# Reading the interface of a minibinder against ABC-three component system middle component 6

The binder covered a largely hydrophobic surface on ABC-three component system middle component 6 from Gammaproteobacteria, made up of a loop near the N-terminus and the neighbouring helices.

Target sequence: MITIDSDPIINPFYLGAAIISELASSDFTEMEIDELYNLVKEKFDISYEIFACALDWLYIIGVIDLNSDGCIEYAAV

Starting minibinder, 81 residues in four helices: SRLIFQLKLLKALKRKGLIEVPDDPEEVKNLIFDAIVEVLEEDGDTSETPEDVRENVDDVFDILGDNWLIFLTALKNAVAN

Co-folded model of the target and the binder:
Amino acid sequence: MITIDSDPIINPFYLGAAIISELASSDFTEMEIDELYNLVKEKFDISYEIFACALDWLYIIGVIDLNSDGCIEYAAV
Amino acid sequence: SRLIFQLKLLKALKRKGLIEVPDDPEEVKNLIFDAIVEVLEEDGDTSETPEDVRENVDDVFDILGDNWLIFLTALKNAVAN
Repeated sequence: MITIDSDPIINPFYLGAAIISELASSDFTEMEIDELYNLVKEKFDISYEIFACALDWLYIIGVIDLNSDGCIEYAAV
Repeated sequence: SRLIFQLKLLKALKRKGLIEVPDDPEEVKNLIFDAIVEVLEEDGDTSETPEDVRENVDDVFDILGDNWLIFLTALKNAVAN
């Protein structure tokens, strides 16, 4: 079974790829965390906790930033 | 935790020369595969076999599609800093 919850070591890595795919297909400058979660949840049945881990991963590698309003900014180089 | 694993993975990627890897998805996948297996061995984690890791890395790049260069660029920047 290929579900995101069945592979704990790769889950943030896998979800990070999915988030990159959504952000790359969108034309936006910033997005609320809940809005991004809803987009990802439509494709993957994931908990908010697992989603947050994936965001942490993307922040660490520099794909996203958080602005002063608590919104996500796509920071692709 | 998963965060600690991810930080160990970045260190392993740097040691294996991620910064200098060619922009070739197969070479990048092989380097990421090697790094993940190394961190699993360091942690004594036997929950995933190398075959499982290979399949998971392939799945990640399948999801990324044309966006794999964004992913690679982010990883290179992360290990350089």

Every structure and binding effect here came from computed models of the complex, and none was measured. Each mutant was built on the best design so far, called the template, and compared with it.

## Helices 1 to 3 and the target's N-terminal region

The first substitution, p.Val60Ser, replaced a helix 3 valine that rested against target Phe13 and Tyr14. Predicted binding stayed about level, so the template was retained. The serine kept Phe13 and hydrogen-bonded to the Tyr14 backbone, perhaps offsetting contacts lost elsewhere with target Pro12 and Ala18.

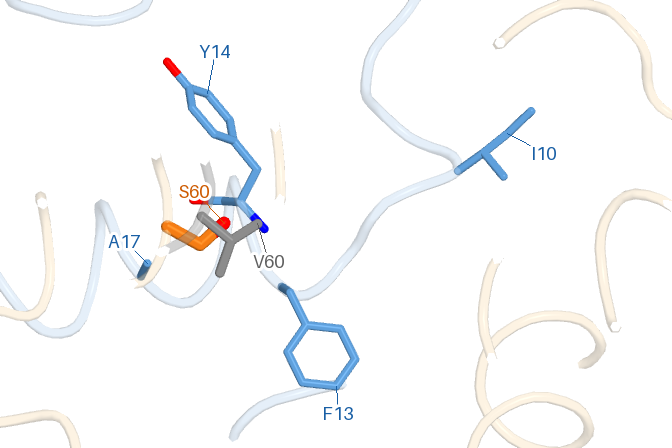
Binder p.Val60Ser, with the old side chain gray, the new one orange, and target Ile10, Phe13, Tyr14 and Ala17 blue. The close-ups each come from a single predicted structure, whose polar contacts are dashed; the text counts only contacts that most of the models share.

In p.Leu10His + p.Leu40Ile + p.Leu64Lys, the original leucines had respectively touched target Trp57, grazed Ile9, and lain against Ala17 and Ile20. The mutant was predicted to bind far worse than the template and could not be placed reliably. Polar groups facing hydrophobic surface were a plausible cause, though no substitution was isolated.

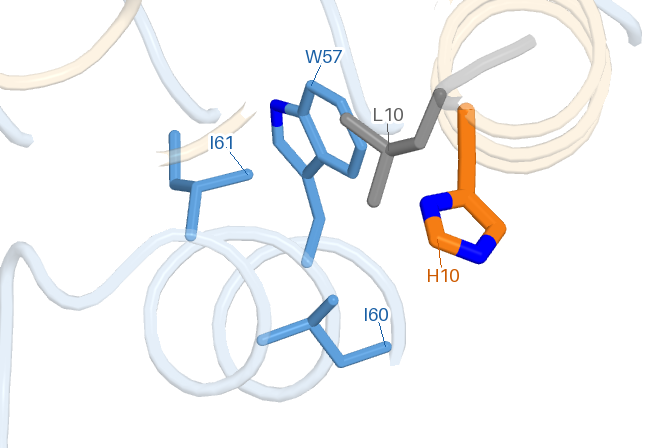
Binder p.Leu10His, overlaid on the template's pose, near target Trp57, Ile60 and Ile61.

On helix 1, p.Phe5Val shrank a residue that touched target Ile9. It appeared neutral in the models and was not kept. Valine still reached Ile9, and binder Leu9, Ile36 and Val39 joined it, possibly compensating as binder Leu10 and Leu75 left target Trp57.

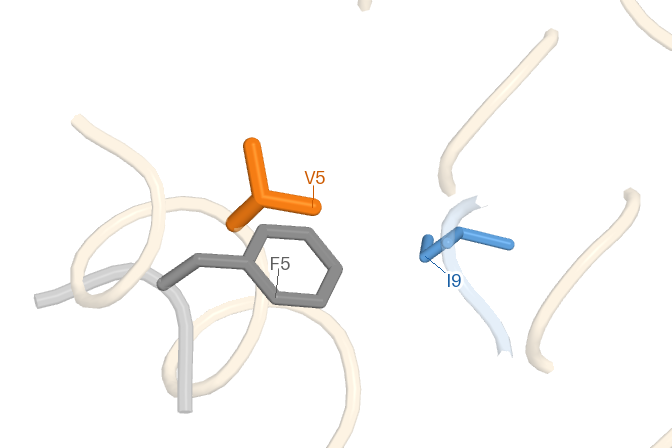
Binder p.Phe5Val beside target Ile9.

On helix 2, p.Ile36Met exchanged a residue that leaned on target Ile10. It was expected to improve binding and became the template. Methionine met target Phe13 instead, suggesting that a flexible, unbranched chain could fit against that ring.

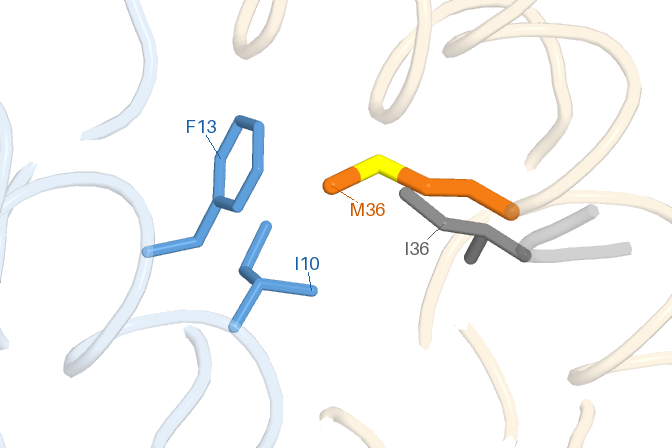
Binder p.Ile36Met with target Ile10 and Phe13.

## Around target Phe13 and Trp57

Before p.Leu7Phe + p.Phe71Met + p.Ala74Thr, the leucine touched target Ile60, the phenylalanine spanned target Phe13, Ile20 and Ile61, and the alanine also met Ile61. Predicted binding dropped sharply, leaving no trustworthy placement. Extra bulk at binder positions 7 and 74 may have crowded the interface, but the individual effects could not be separated.

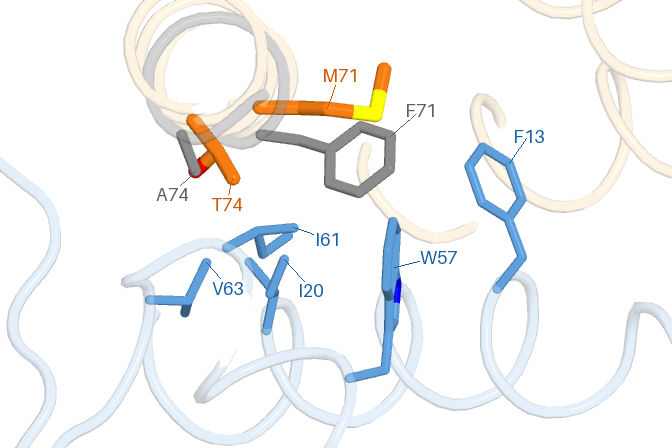
Binder p.Phe71Met + p.Ala74Thr, overlaid on the template's pose, with target Phe13, Ile20, Trp57 and Ile61.

With p.Gln6Phe, a ring replaced a glutamine that hydrogen-bonded to the target Ile9 backbone and touched Pro12 and Trp57. Modelled binding was worse than the template's. The ring reached target Pro12, Phe13 and Trp57 but could not make the hydrogen bond, while binder Phe5 lost target Ile10 and binder Leu9 lost Phe13. Those losses probably outweighed the added hydrophobic contact.

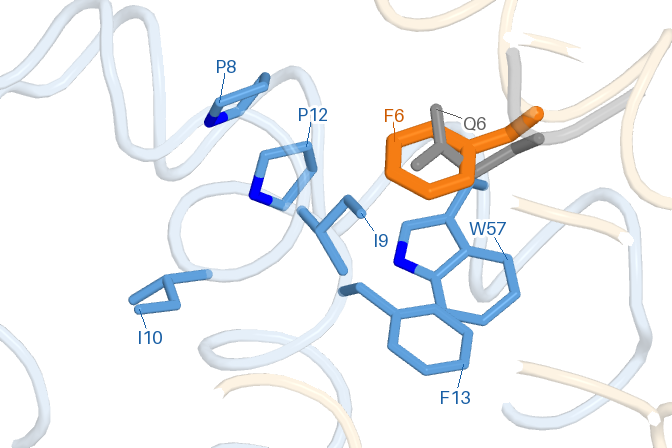
Binder p.Gln6Phe among target Ile9, Pro12, Phe13 and Trp57.

Next, p.Val60Ser was made on the Met36 template, where the valine contacted target Phe13, Tyr14 and Ala17. It appeared to boost predicted binding and was carried forward. Serine stayed against both rings, and binder Asn56 gained a hydrogen bond to the target Ile10 backbone. Since this substitution had been neutral earlier, its benefit may have depended on binder Met36, which shared Phe13 with it.

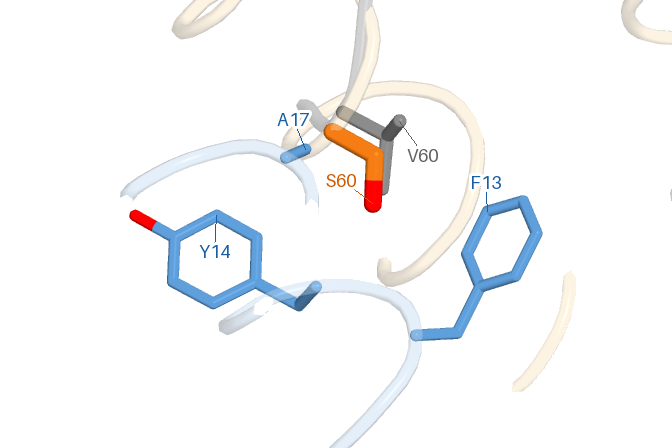
Binder p.Val60Ser facing target Phe13, Tyr14 and Ala17.

The helix 2 substitution p.Asp43Met replaced an aspartate with no consistent target partner. It was expected to leave binding much as it was, and the template stood. Methionine only brushed target Ile9, probably too peripheral a contact to matter. Binder Leu40 gained target Ile10, while binder Leu10 lost target Ile61.

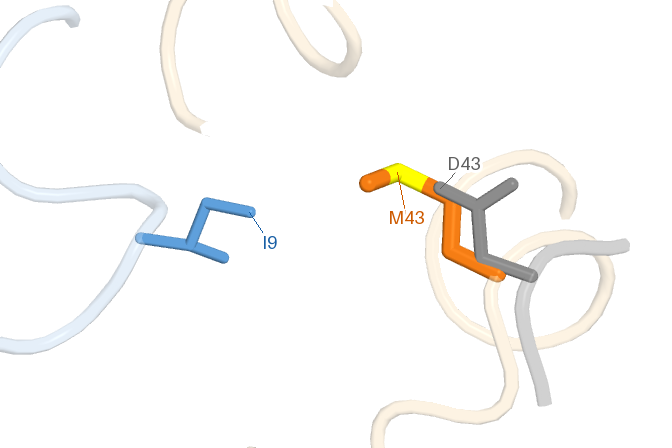
Binder p.Asp43Met near target Ile9.

In p.Leu9Pro, the outgoing helix 1 leucine had sat against target Phe13. Computed binding fell steeply, and no dependable complex emerged. Proline lacks the backbone amide hydrogen that a helix relies on, so it likely distorted helix 1.

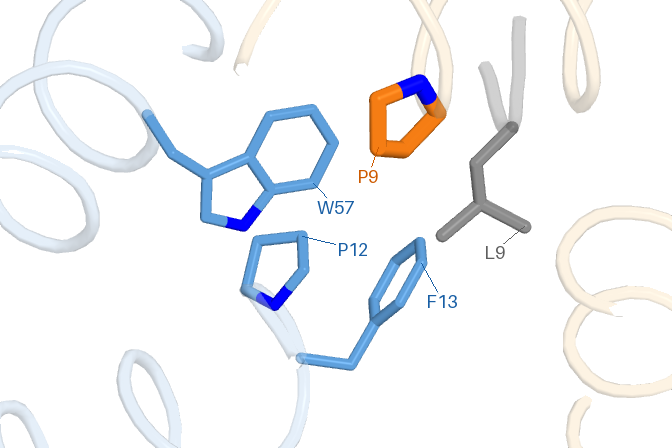
Binder p.Leu9Pro with target Pro12, Phe13 and Trp57.

## The rim of the interface and helix 4

On helix 3, p.Asp59Thr altered an aspartate lying against target Tyr14. Relative to the template, it was predicted to bind much worse. Threonine still touched Tyr14, so the contacts did not explain the result.

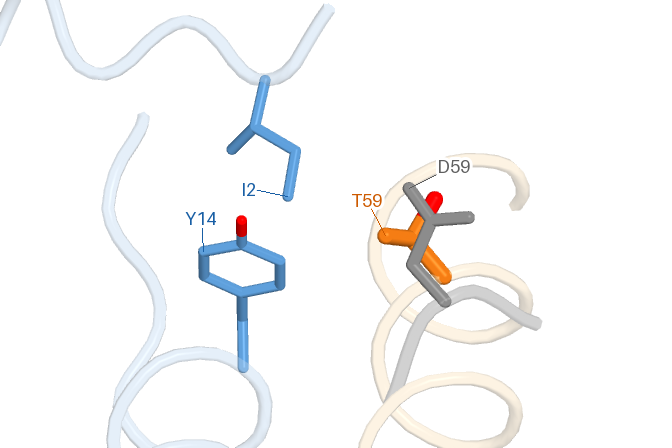
Binder p.Asp59Thr beside target Ile2 and Tyr14.

The loop substitution p.Asp45Ile replaced an aspartate that skimmed target Ile9. In the models it appeared to compromise binding severely. Isoleucine settled on target Ile10, while binder Asn56 lost both its packing and its hydrogen bond there, and binder Leu10 lost target Ile61. A new hydrogen bond from binder Ser60 to the target Tyr14 backbone apparently could not compensate.

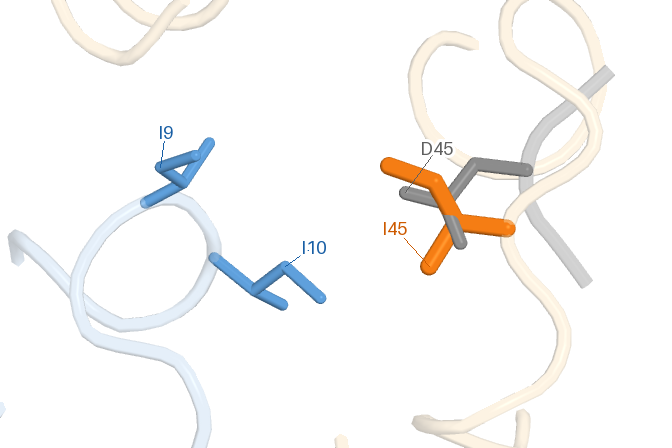
Binder p.Asp45Ile with target Ile9 and Ile10.

The mutant p.Asp45Ile + p.Phe71Leu + p.Thr73Arg combined that loop substitution with two on helix 4, where the phenylalanine touched target Phe13, Ile20 and Ile61 and the threonine had no stable partner. It was expected to improve binding, and all three substitutions entered the template.

Binder Ile45 now lay against target Ile9, and binder Asn56 kept its hydrogen bond. The new leucine retained target Phe13 and Ile20, while the arginine found no lasting contact. Binder Ile70 gained target Ile20, and binder Leu9 lost Phe13. The helix 4 pair may have shifted the fit enough to accommodate Ile45, but neither member could be credited alone.

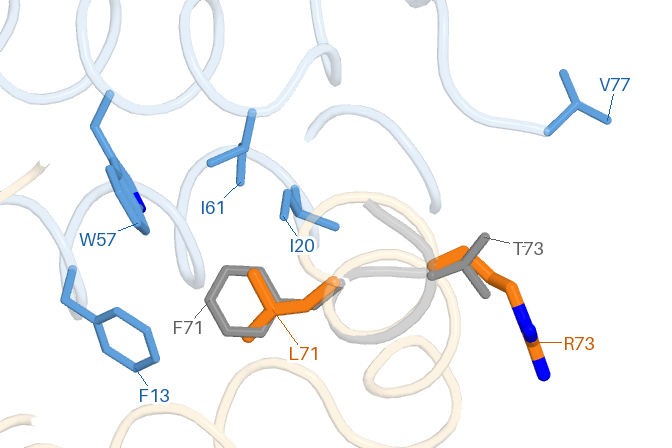
Binder p.Phe71Leu + p.Thr73Arg with target Phe13, Ile20, Ile61 and Val77.

## The contact faces of helices 1 and 3

With p.Leu10Lys, a charged residue replaced a leucine nestled against target Trp57 and Ile61. Predicted binding dropped a long way. Lysine merely grazed target Ile60, and although binder Gln6 and Leu9 found new contacts, binder Arg2, Phe5 and Ile45 lost interactions with the target's N-terminal loop. This hydrophobic patch probably tolerated polarity poorly, consistent with the earlier histidine-containing mutant.

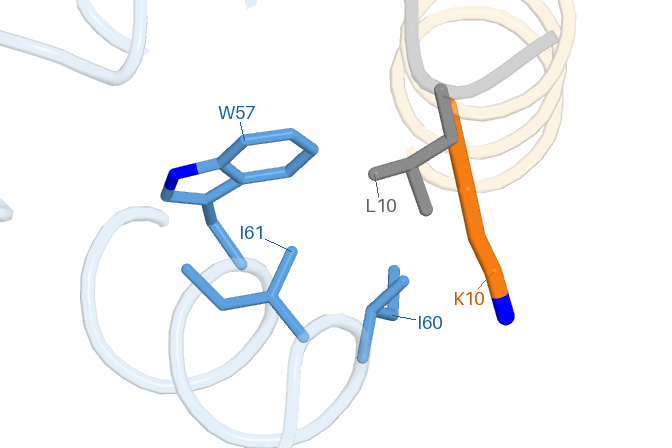
Binder p.Leu10Lys near target Trp57, Ile60 and Ile61.

In p.Asn56Tyr + p.Ser60Glu + p.Leu64Thr, the asparagine had bonded to the target Ile10 backbone, the serine had touched target Phe13 and Tyr14, and the leucine had covered target Ala17 and Ile20. The mutant was modelled as binding far worse than the template, with no convincing docked arrangement. A lost hydrogen bond, a buried charge or reduced hydrophobic cover could each have contributed.

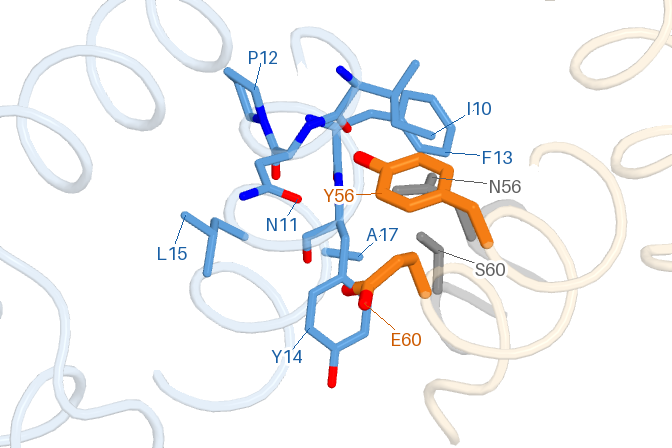
Binder p.Asn56Tyr + p.Ser60Glu, overlaid on the template's pose, with target Ile10, Phe13, Tyr14 and Ala17.

The mutant p.Asp59Phe + p.Ser60Thr + p.Leu64Met changed the same serine and leucine, plus the aspartate beside target Tyr14. It appeared to compromise computed binding heavily. Phenylalanine added target Ile2, threonine traded Tyr14 for Ala17, and methionine lost Ile20. Helix 1 contacts shifted, and binder Asn56 lost its hydrogen bond. The larger residues may together have unseated helix 3.

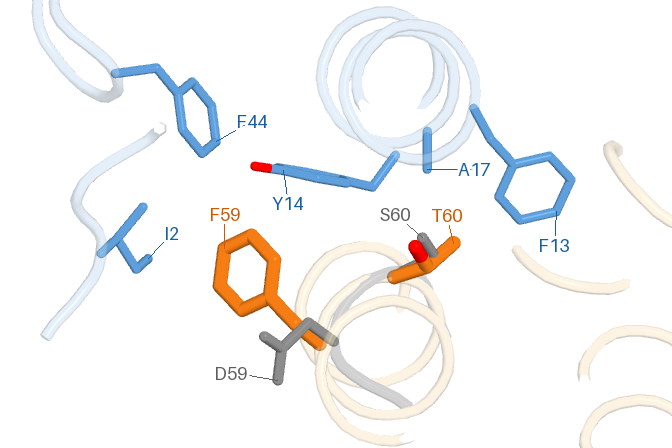
Binder p.Asp59Phe + p.Ser60Thr with target Ile2, Phe13, Tyr14 and Ala17.

The substitution p.Ile63Val trimmed a residue that touched target Tyr14, Ala17, Ala18 and Phe44 and whose backbone hydrogen-bonded to target Ser21. It was expected to leave binding about unchanged and was not adopted. Valine kept everything except Phe44, suggesting that this contact contributed little.

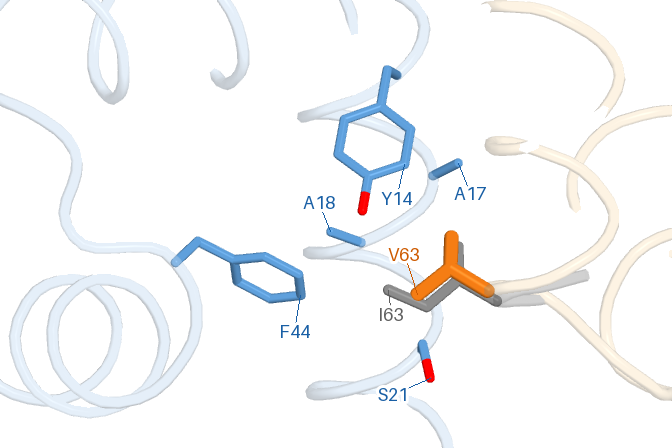
Binder p.Ile63Val among target Tyr14, Ala17, Ala18, Ser21 and Phe44.

## The whole interface

The best design carried p.Ile36Met + p.Asp45Ile + p.Val60Ser + p.Phe71Leu + p.Thr73Arg. It had a confidently modelled interface and was predicted to bind far better than the starting design.

Final sequence: SRLIFQLKLLKALKRKGLIEVPDDPEEVKNLIFDAMVEVLEEDGITSETPEDVRENVDDSFDILGDNWLILLRALKNAVAN

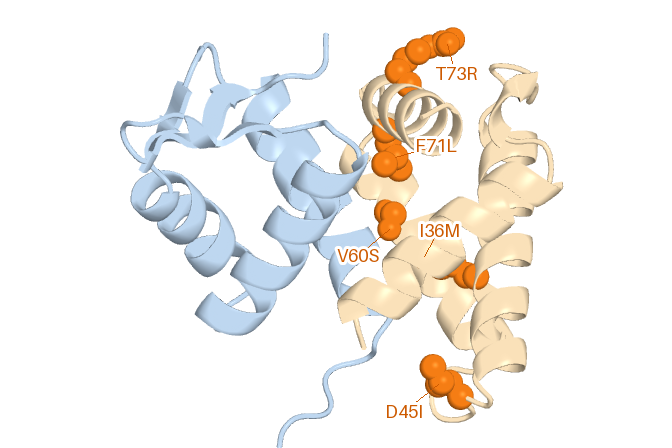
The final complex, with the target pale blue, the binder pale orange, and side chains that differ from the start as orange spheres.

Overall, the predictions favored hydrophobic cover for the target's rings and aliphatic residues. Binder Leu10, Ala74, Leu75 and Ala78 covered the patch formed by target Trp57 and Ile61. Binder Ile32, Met36 and Leu71 surrounded target Phe13, and binder Ile63 and Leu64 lined the target helix around Ala17. Valine was tolerated at binder positions 5 and 63.

The models also favored a few polar binder residues: Gln6 over phenylalanine, Asp59 beside target Tyr14, and a small serine at position 60 once Met36 was present. In the best design, binder Asn56 bonded to the target Ile10 backbone, and binder Arg2 formed a salt bridge with target Asp7.

The predictions argued against proline within helix 1, lysine at binder position 10, and combinations that added bulk or charge around binder positions 60 and 64. Isoleucine at binder position 45 was favored only alongside the two helix 4 substitutions.